Side-chain edits to a minibinder against a putative tRNA methyltransferase

The target is a putative tRNA (cytidine(34)-2'-O)-methyltransferase, with the sequence: MSAPDRHDTNPHTQASLHPDTANPGFRIVFEAPEIPGNTGNAIRLAAITGAELHLIEPLGFNFADAHLRRAGLDYHDLAVVTIHPDVDTAFHALAPERVFAFTSHATCLYTEIQYRRGDVLLFGKESTGLTETTLQYPGITDRVRIPMQSGRRSLNLANSASIVTYEAWRQFGFAGGA

The starting design is a 73-residue minibinder: MDELDEILFEAILALQHASSPGDTPEERAAYRERRRRAKEDARRIGEAYEEAIETGTPEAIEAFKRLVEEVFS

In silico complex, binder last:
Amino acid sequence: MSAPDRHDTNPHTQASLHPDTANPGFRIVFEAPEIPGNTGNAIRLAAITGAELHLIEPLGFNFADAHLRRAGLDYHDLAVVTIHPDVDTAFHALAPERVFAFTSHATCLYTEIQYRRGDVLLFGKESTGLTETTLQYPGITDRVRIPMQSGRRSLNLANSASIVTYEAWRQFGFAGGA
Amino acid sequence: MDELDEILFEAILALQHASSPGDTPEERAAYRERRRRAKEDARRIGEAYEEAIETGTPEAIEAFKRLVEEVFS
């Protein structure tokens, strides 16, 4: 009998739900984000929640431009971001046990996942979402959706990341939070 | 001033660009050391920036700029 979803040395599943423990270590990943304001908001989200933020090139904007400063970021906020040249390099660096790919076409709701320490929360670019190449990447654990009213447009990227990150953090009793 | 802020932001962001971690234990250890050093360098640059802003002296401003140049040499 194999346990394919158990790469952590899982004596700690109950401990990871303990409300007083250290930062859960969720990792937000944006594939090829296009709009600088969304990335700026996600940088702040990661800083505030203690999540890591990872961006996969190409980026549709230049960090050297003043766009991110208009989001009110200070340099401590920027220290949480890591920029990777491609999906393969990012997954090698993260070495994740589980990756959830967020797409409106999935059947599993984001609230149905029992989140664990270090889970990767993967989001696609604003215009087209995750590429099929990325969705086929061998390390994707499952595809997950955030529900929307029928006939509505896709959620904003930063809002999507916030919704999922706070649900995952809530399951940890907001560990590390005030 | 805007010039110092731009230098700071560009430096911090450049430090966040990760290279390939590689596949061997040696390559992965080197990757972890590069990430550790990048964090330390970001802290050093931030502290020099704050001193330059607080004092406003040409000496503190030059020290900040030289540190950035040294880190990216």
């Amino acid at each position: 009998m194999s346990a394919p979803d158990r790469h952590d040395t899982n004596p700690h599943t109950q401990a990871s739900l303990h409300p007083d423990t250290a930062n859960p270590g969720f990792r937000i990943v944006f594939e090829a984000p296009e709009i600088p304001g969304n990335t700026g908001n996600a940088i702040r989200l990661a800083a505030i929640t203690g999540a890591e933020l990872h961006l996969i090139e190409p980026l549709g904007f230049n960090f050297a431009d003043a766009h991110l400063r208009r989001a009110g970021l200070d340099y401590h906020d920027l220290a949480v971001v890591t920029i990777h040249p491609d999906v393969d390099t990012a997954f090698h660096a993260l070495a994740p046990e589980r990756v959830f790919a967020f797409t409106s076409h999935a059947t599993c709701l984001y609230t149905e996942i029992q989140y664990r320490r270090g889970d990767v929360l993967l989001f696609g670019k604003e215009s087209t979402g995750l590429t099929e190449t990325t969705l086929q990447y061998p390390g994707i654990t499952d595809r997950v959706r955030i529900p929307m009213q029928s006939g509505r447009r896709s959620l904003n990227l930063a809002n999507s990341a916030s919704i999922v990150t706070y649900e995952a953090w809530r399951q940890f009793g907001f560990a590390g939070g005030a | 001033m805007d010039e110092l802020d731009e230098i700071l932001f560009e430096a911090i962001l450049a430090l966040q660009h990760a290279s390939s971690p590689g596949d061997t234990p040696e390559e992965r250890a080197a990757y972890r050391e590069r990430r550790r050093r990048a964090k330390e360098d970001a802290r050093r640059i931030g502290e020099a920036y704050e001193e330059a802003i607080e004092t406003g002296t040409p000496e503190a401003i030059e020290a900040f700029k030289r540190l950035v140049e040294e880190v990216f040499s």

The site centres on a target strand carrying Val81 and Ile83, flanked by helices and loops. The binder's first helix lies against target Phe63, Arg69, Tyr75 and Leu78. The following loop hydrogen-bonds to the backbone of target Ile83, and the second helix reaches target His92, Ala93 and Tyr75. All structures and changes in binding described here are computed, not measured.

1. S20D replaces a loop serine that grazes target Thr89. The main point about this edit is that it strengthens the predicted interaction, and it is carried forward into the parent sequence, the best design so far. Asp20 lightly touches target Thr89 and His92. A carboxylate may suit these polar neighbours, although such slight contacts explain little.

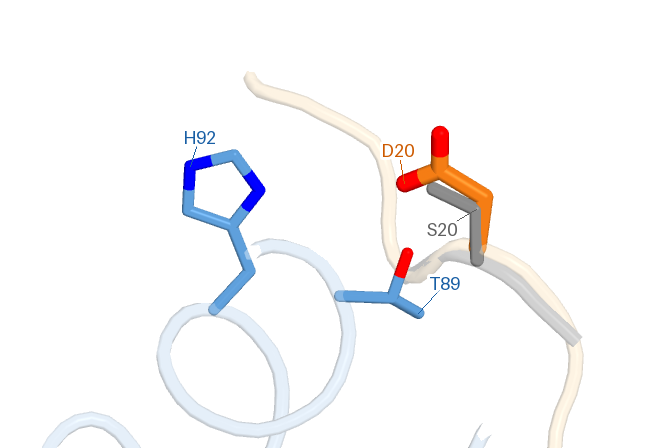
S20D beside target Thr89 and His92, with the old side chain in gray, the new one in orange and target residues in blue. Throughout, dashed lines are the polar contacts of just the one model drawn; a bond that most other predictions lack is treated as absent in the text.

2. E50A shortens a second-helix glutamate that rests on target Tyr75 and hydrogen-bonds to it. With E50A in place, predicted binding falls. Ala50 still meets the tyrosine but cannot supply the hydrogen bond, a loss that probably outweighs new contacts elsewhere, such as binder His17 bonding to target Glu57.

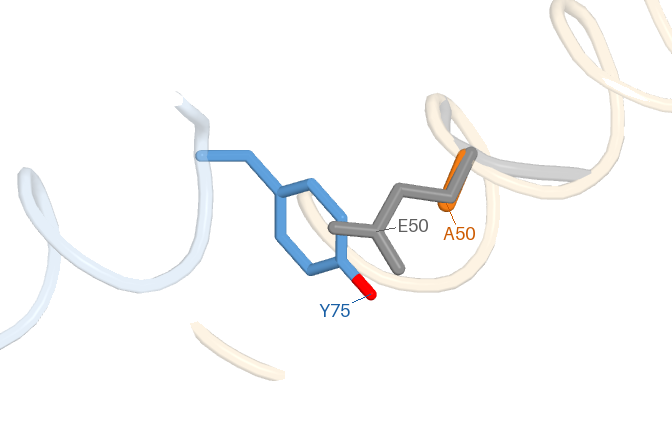
E50A beside target Tyr75, with the old binder laid onto the new pose.

3. Q16F and A18R alter two residues whose backbones bond to that of target Ile83; Gln16, at the end of the first helix, also lies against target Ala79 and Val81. Computed affinity for the target worsens greatly. The binder can no longer be placed reliably. Bulky side chains may obstruct the close approach that backbone pairing needs, but neither edit can be blamed separately.

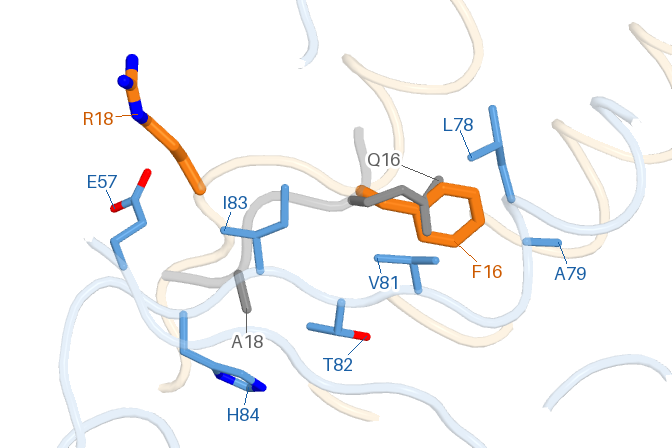
Q16F and A18R with target Glu57, Leu78, Ala79, Val81, Thr82, Ile83 and His84.

4. F9Y adds a hydroxyl to a first-helix ring that contacts target Arg69, Asp74 and Leu78. The outcome is a less stable modelled complex. Tyr9 keeps Arg69 and Leu78 but loses Asp74, and its hydroxyl may be giving up water without adequate compensation.

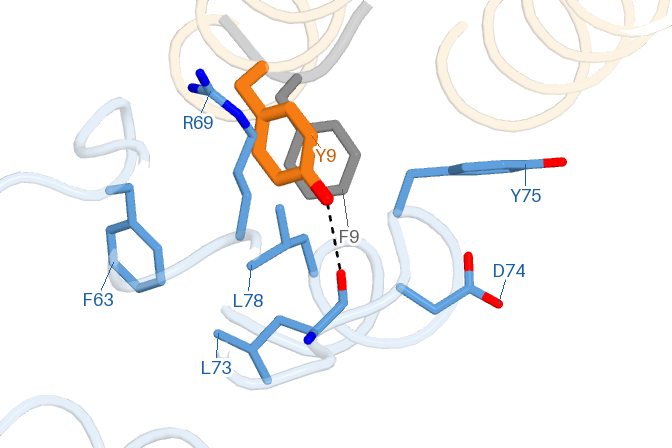
F9Y among target Phe63, Arg69, Leu73, Asp74, Tyr75 and Leu78.

5. D23L replaces a loop aspartate that only brushes target His92. The prediction for this edit is far worse than for the parent sequence. Leu23 makes the same faint contact, so the interface offers no explanation. Aspartate often stabilizes turns and helix starts, and the loop may depend on it for its shape.

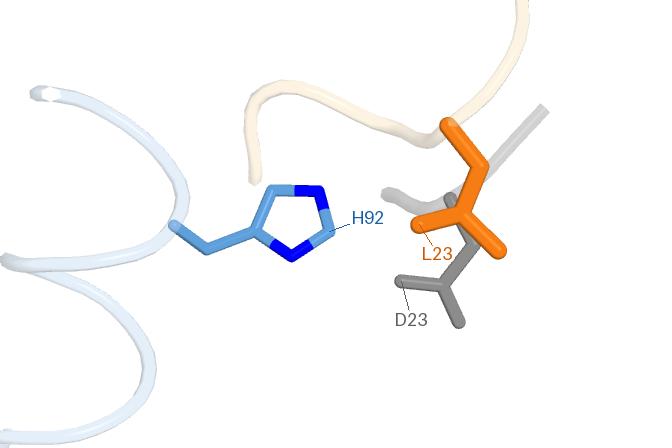
D23L beside target His92.

6. E6R reverses a first-helix charge now at the fringe of target Arg69, and A18I enlarges the alanine paired with the backbone of target Ile83. As a result of these edits, much predicted affinity is lost. No dependable binding arrangement emerges. Repulsion from Arg69 and crowding of the strand by a branched side chain are both plausible, and the trial does not separate them.

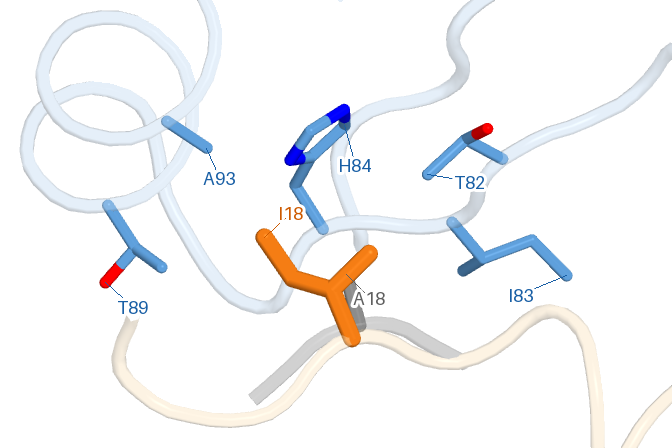
A18I with target Thr82, Ile83, His84, Thr89 and Ala93.

7. Q16R changes the glutamine lying on target Ala79 and Val81, while P21E replaces a loop proline seated on target His92 and Ala93. The point to note is that the pair weakens the predicted interaction. Arg16 adds hydrogen bonds to target Thr82 and the backbones of Ala79 and Val81, but Glu21 scarcely reaches the proline's partners, and binder Tyr31 leaves Ala93. The lost packing may cost more than the new bonds return.

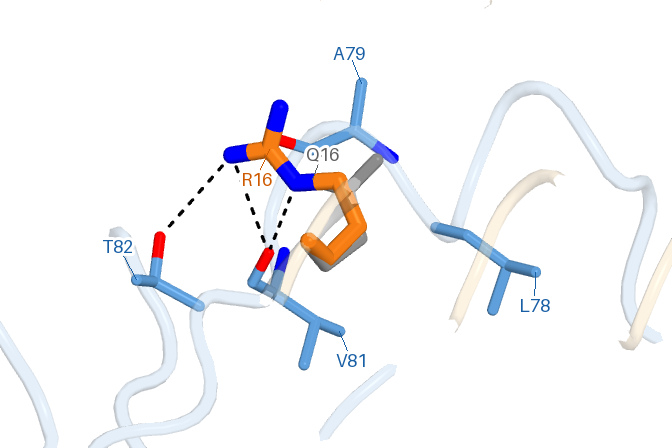
Q16R with target Leu78, Ala79, Val81 and Thr82.

8. E6K replaces the glutamate near target Arg69, and D20S restores serine where aspartate skims target Thr89 and His92. With both in place, computed binding drops. Neither new residue holds a lasting target contact, although the backbone of binder Gly46 gains a bond to target Tyr75. Undoing the first trial could account for the drop, leaving the lysine's role uncertain.

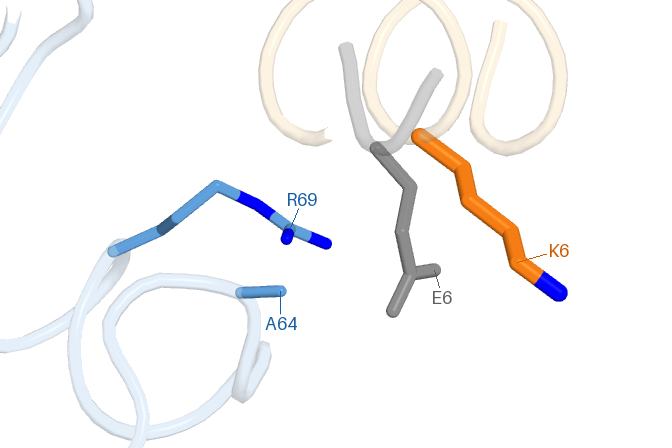
E6K near target Ala64 and Arg69.

9. Y31L removes a second-helix ring that rests on target Ala93. This edit is judged far worse for predicted binding. The binder's position becomes uncertain, so no new contacts can be assigned. Leucine may lack the reach and flat surface needed to cover Ala93 or brace the binder's loop.

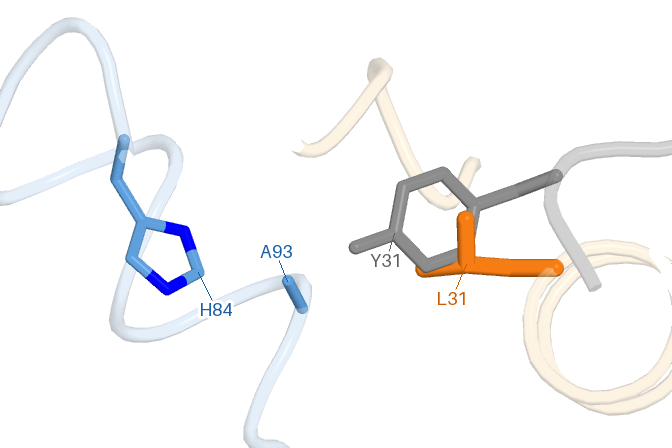
Y31L near target His84 and Ala93.

10. F9Y again alters the ring against target Arg69, Asp74 and Leu78, this time with D20L at the edge of target Thr89 and His92. The predicted outcome is a destabilized complex. Tyr9 gains target Ala64 and Tyr75, bonding to the latter's backbone, but loses Leu78; Leu20 settles against Thr89. Since F9Y is unfavorable alone and Asp20 is favored over serine, either edit may contribute.

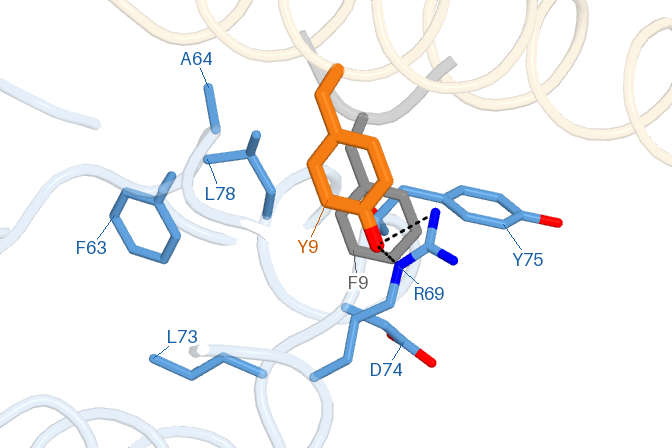
F9Y among target Phe63, Ala64, Arg69, Leu73, Asp74, Tyr75 and Leu78.

11. L8F and F9W enlarge first-helix neighbours: Leu8 touches target Tyr75, and Phe9 touches target Arg69, Asp74 and Leu78. The prediction is far better, and both edits enter the parent sequence. Phe8 covers Tyr75 and Leu78, while Trp9 spans target Phe63, Ala64, Tyr75 and Leu78. Binder Asp5 gains a salt bridge with Arg69, though binder Glu50 loses a hydrogen bond to Tyr75. The larger rings probably bury this hydrophobic patch more fully, but their separate shares are unknown.

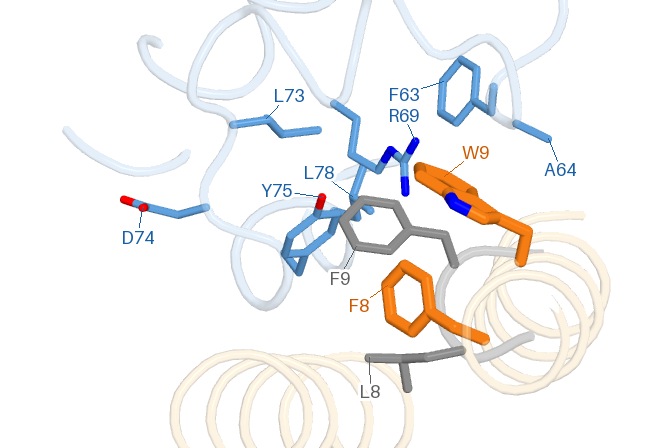
L8F and F9W among target Phe63, Ala64, Arg69, Leu73, Asp74, Tyr75 and Leu78.

12. A18S adds a hydroxyl to the loop alanine bonded to the backbone of target Ile83. As a result, a large part of the computed affinity is lost. Ser18 keeps that bond and meets target His84, but binder Phe8 leaves target Tyr75, and binder Arg28 and Arg35 lose hydrogen bonds to target Ala93 and Thr82, respectively. These scattered losses suggest a shift in how the whole binder sits.

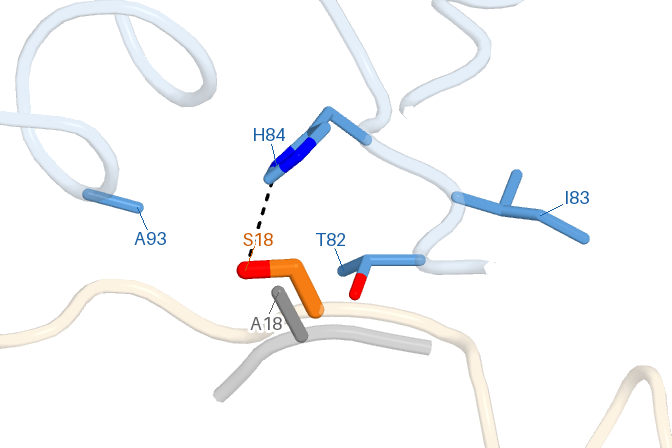
A18S with target Thr82, Ile83, His84 and Ala93.

13. R32E and K39R both lie in the second helix, where Arg32 has no persistent target contact and Lys39 loosely borders target Glu52, Ala79, Val80 and Thr82. The essential finding is that they greatly weaken the modelled interaction. Glu32 also has no steady partner, and Arg39 grazes only Ala79. Binder Arg35 loses its bond to Thr82, and binder Ala42 parts from Ala79. Either the charge reversal or the bulkier arginine could be unsettling this stretch of helix.

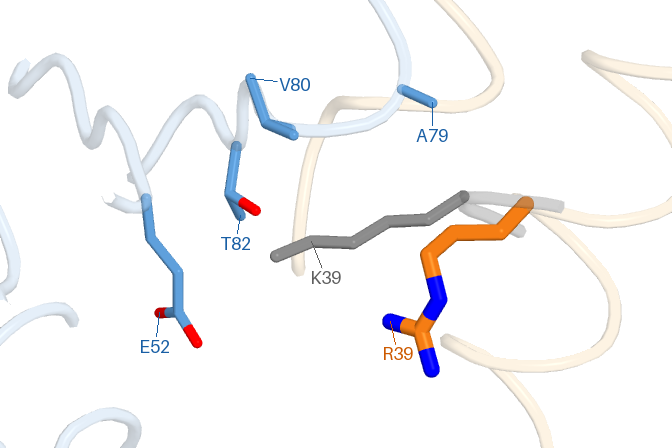
K39R near target Glu52, Ala79, Val80 and Thr82.

14. Q16L replaces a glutamine that now lies against target Phe63, Val81 and Ile83 and bonds to the backbones of Leu78 and Ile83. With Q16L in place, predicted binding rises, and the edit is kept. Leu16 gives up the Leu78 bond but retains the rest, and binder Lys39 gains a bond to the backbone of target Ala79. Leucine probably suits these nonpolar surroundings because it is cheaper to bury than an amide.

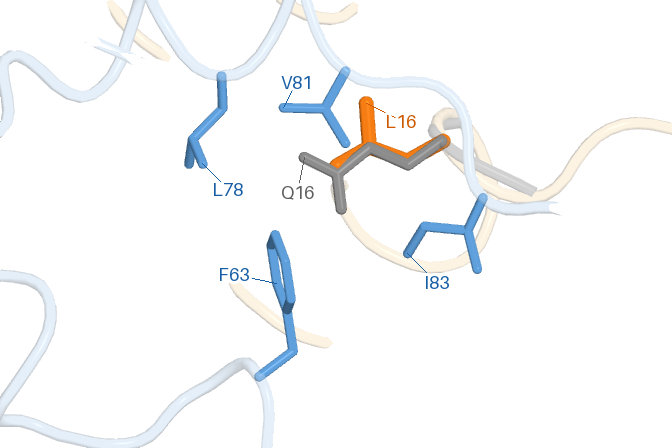
Q16L among target Phe63, Leu78, Val81 and Ile83.

15. A18S is repeated on the parent sequence carrying Leu16, where the alanine still pairs with target Ile83. Predicted affinity is roughly maintained, and the edit is not adopted. Ser18 preserves the backbone bond and adds nothing. The contrast with trial 12 suggests that tolerance for serine depends on the residue at binder position 16.

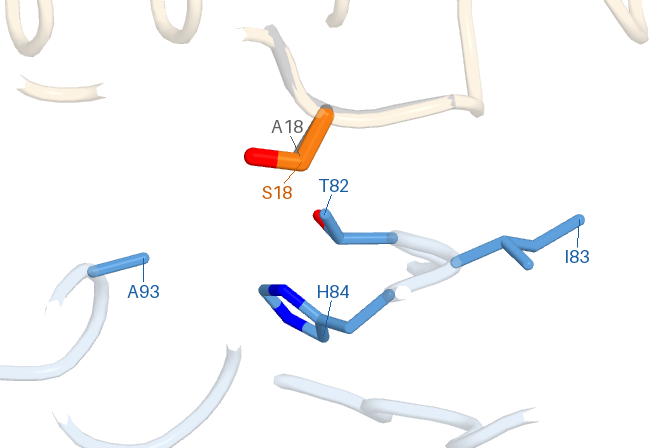
A18S beside target Thr82, Ile83, His84 and Ala93.

The best design carries L8F, F9W, Q16L and S20D, and is predicted to bind far better than the start, with a confidently modelled interface: MDELDEIFWEAILALLHASDPGDTPEERAAYRERRRRAKEDARRIGEAYEEAIETGTPEAIEAFKRLVEEVFS

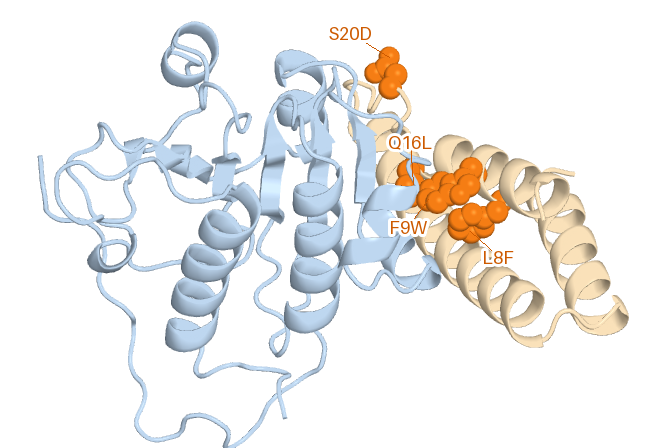
The final complex, with the target in pale blue, the binder in pale orange and side chains that differ from the start as orange spheres.

Against this target, the predictions favor a hydrophobic first helix. Large aromatics at binder positions 8 and 9 together cover target Phe63, Tyr75 and Leu78, and leucine at 16 suits target Val81 and Ile83. The backbones at binder positions 16 and 18 pair with Ile83, with alanine the safest residue tried at 18. Near target His92 and Ala93, the predictions favor keeping binder Asp20, Asp23, Tyr31 and probably Pro21. Along the second helix, long polar side chains at Arg28, Arg35, Lys39 and Glu50 supply hydrogen bonds.

The predictions disfavor tyrosine at binder position 9, leucine at 23 or 31, alanine at 50, and serine at 18 alongside Gln16. On the weaker evidence of paired edits, they also disfavor bulky residues at 18, phenylalanine or arginine at 16, positive charge at 6, and R32E with K39R.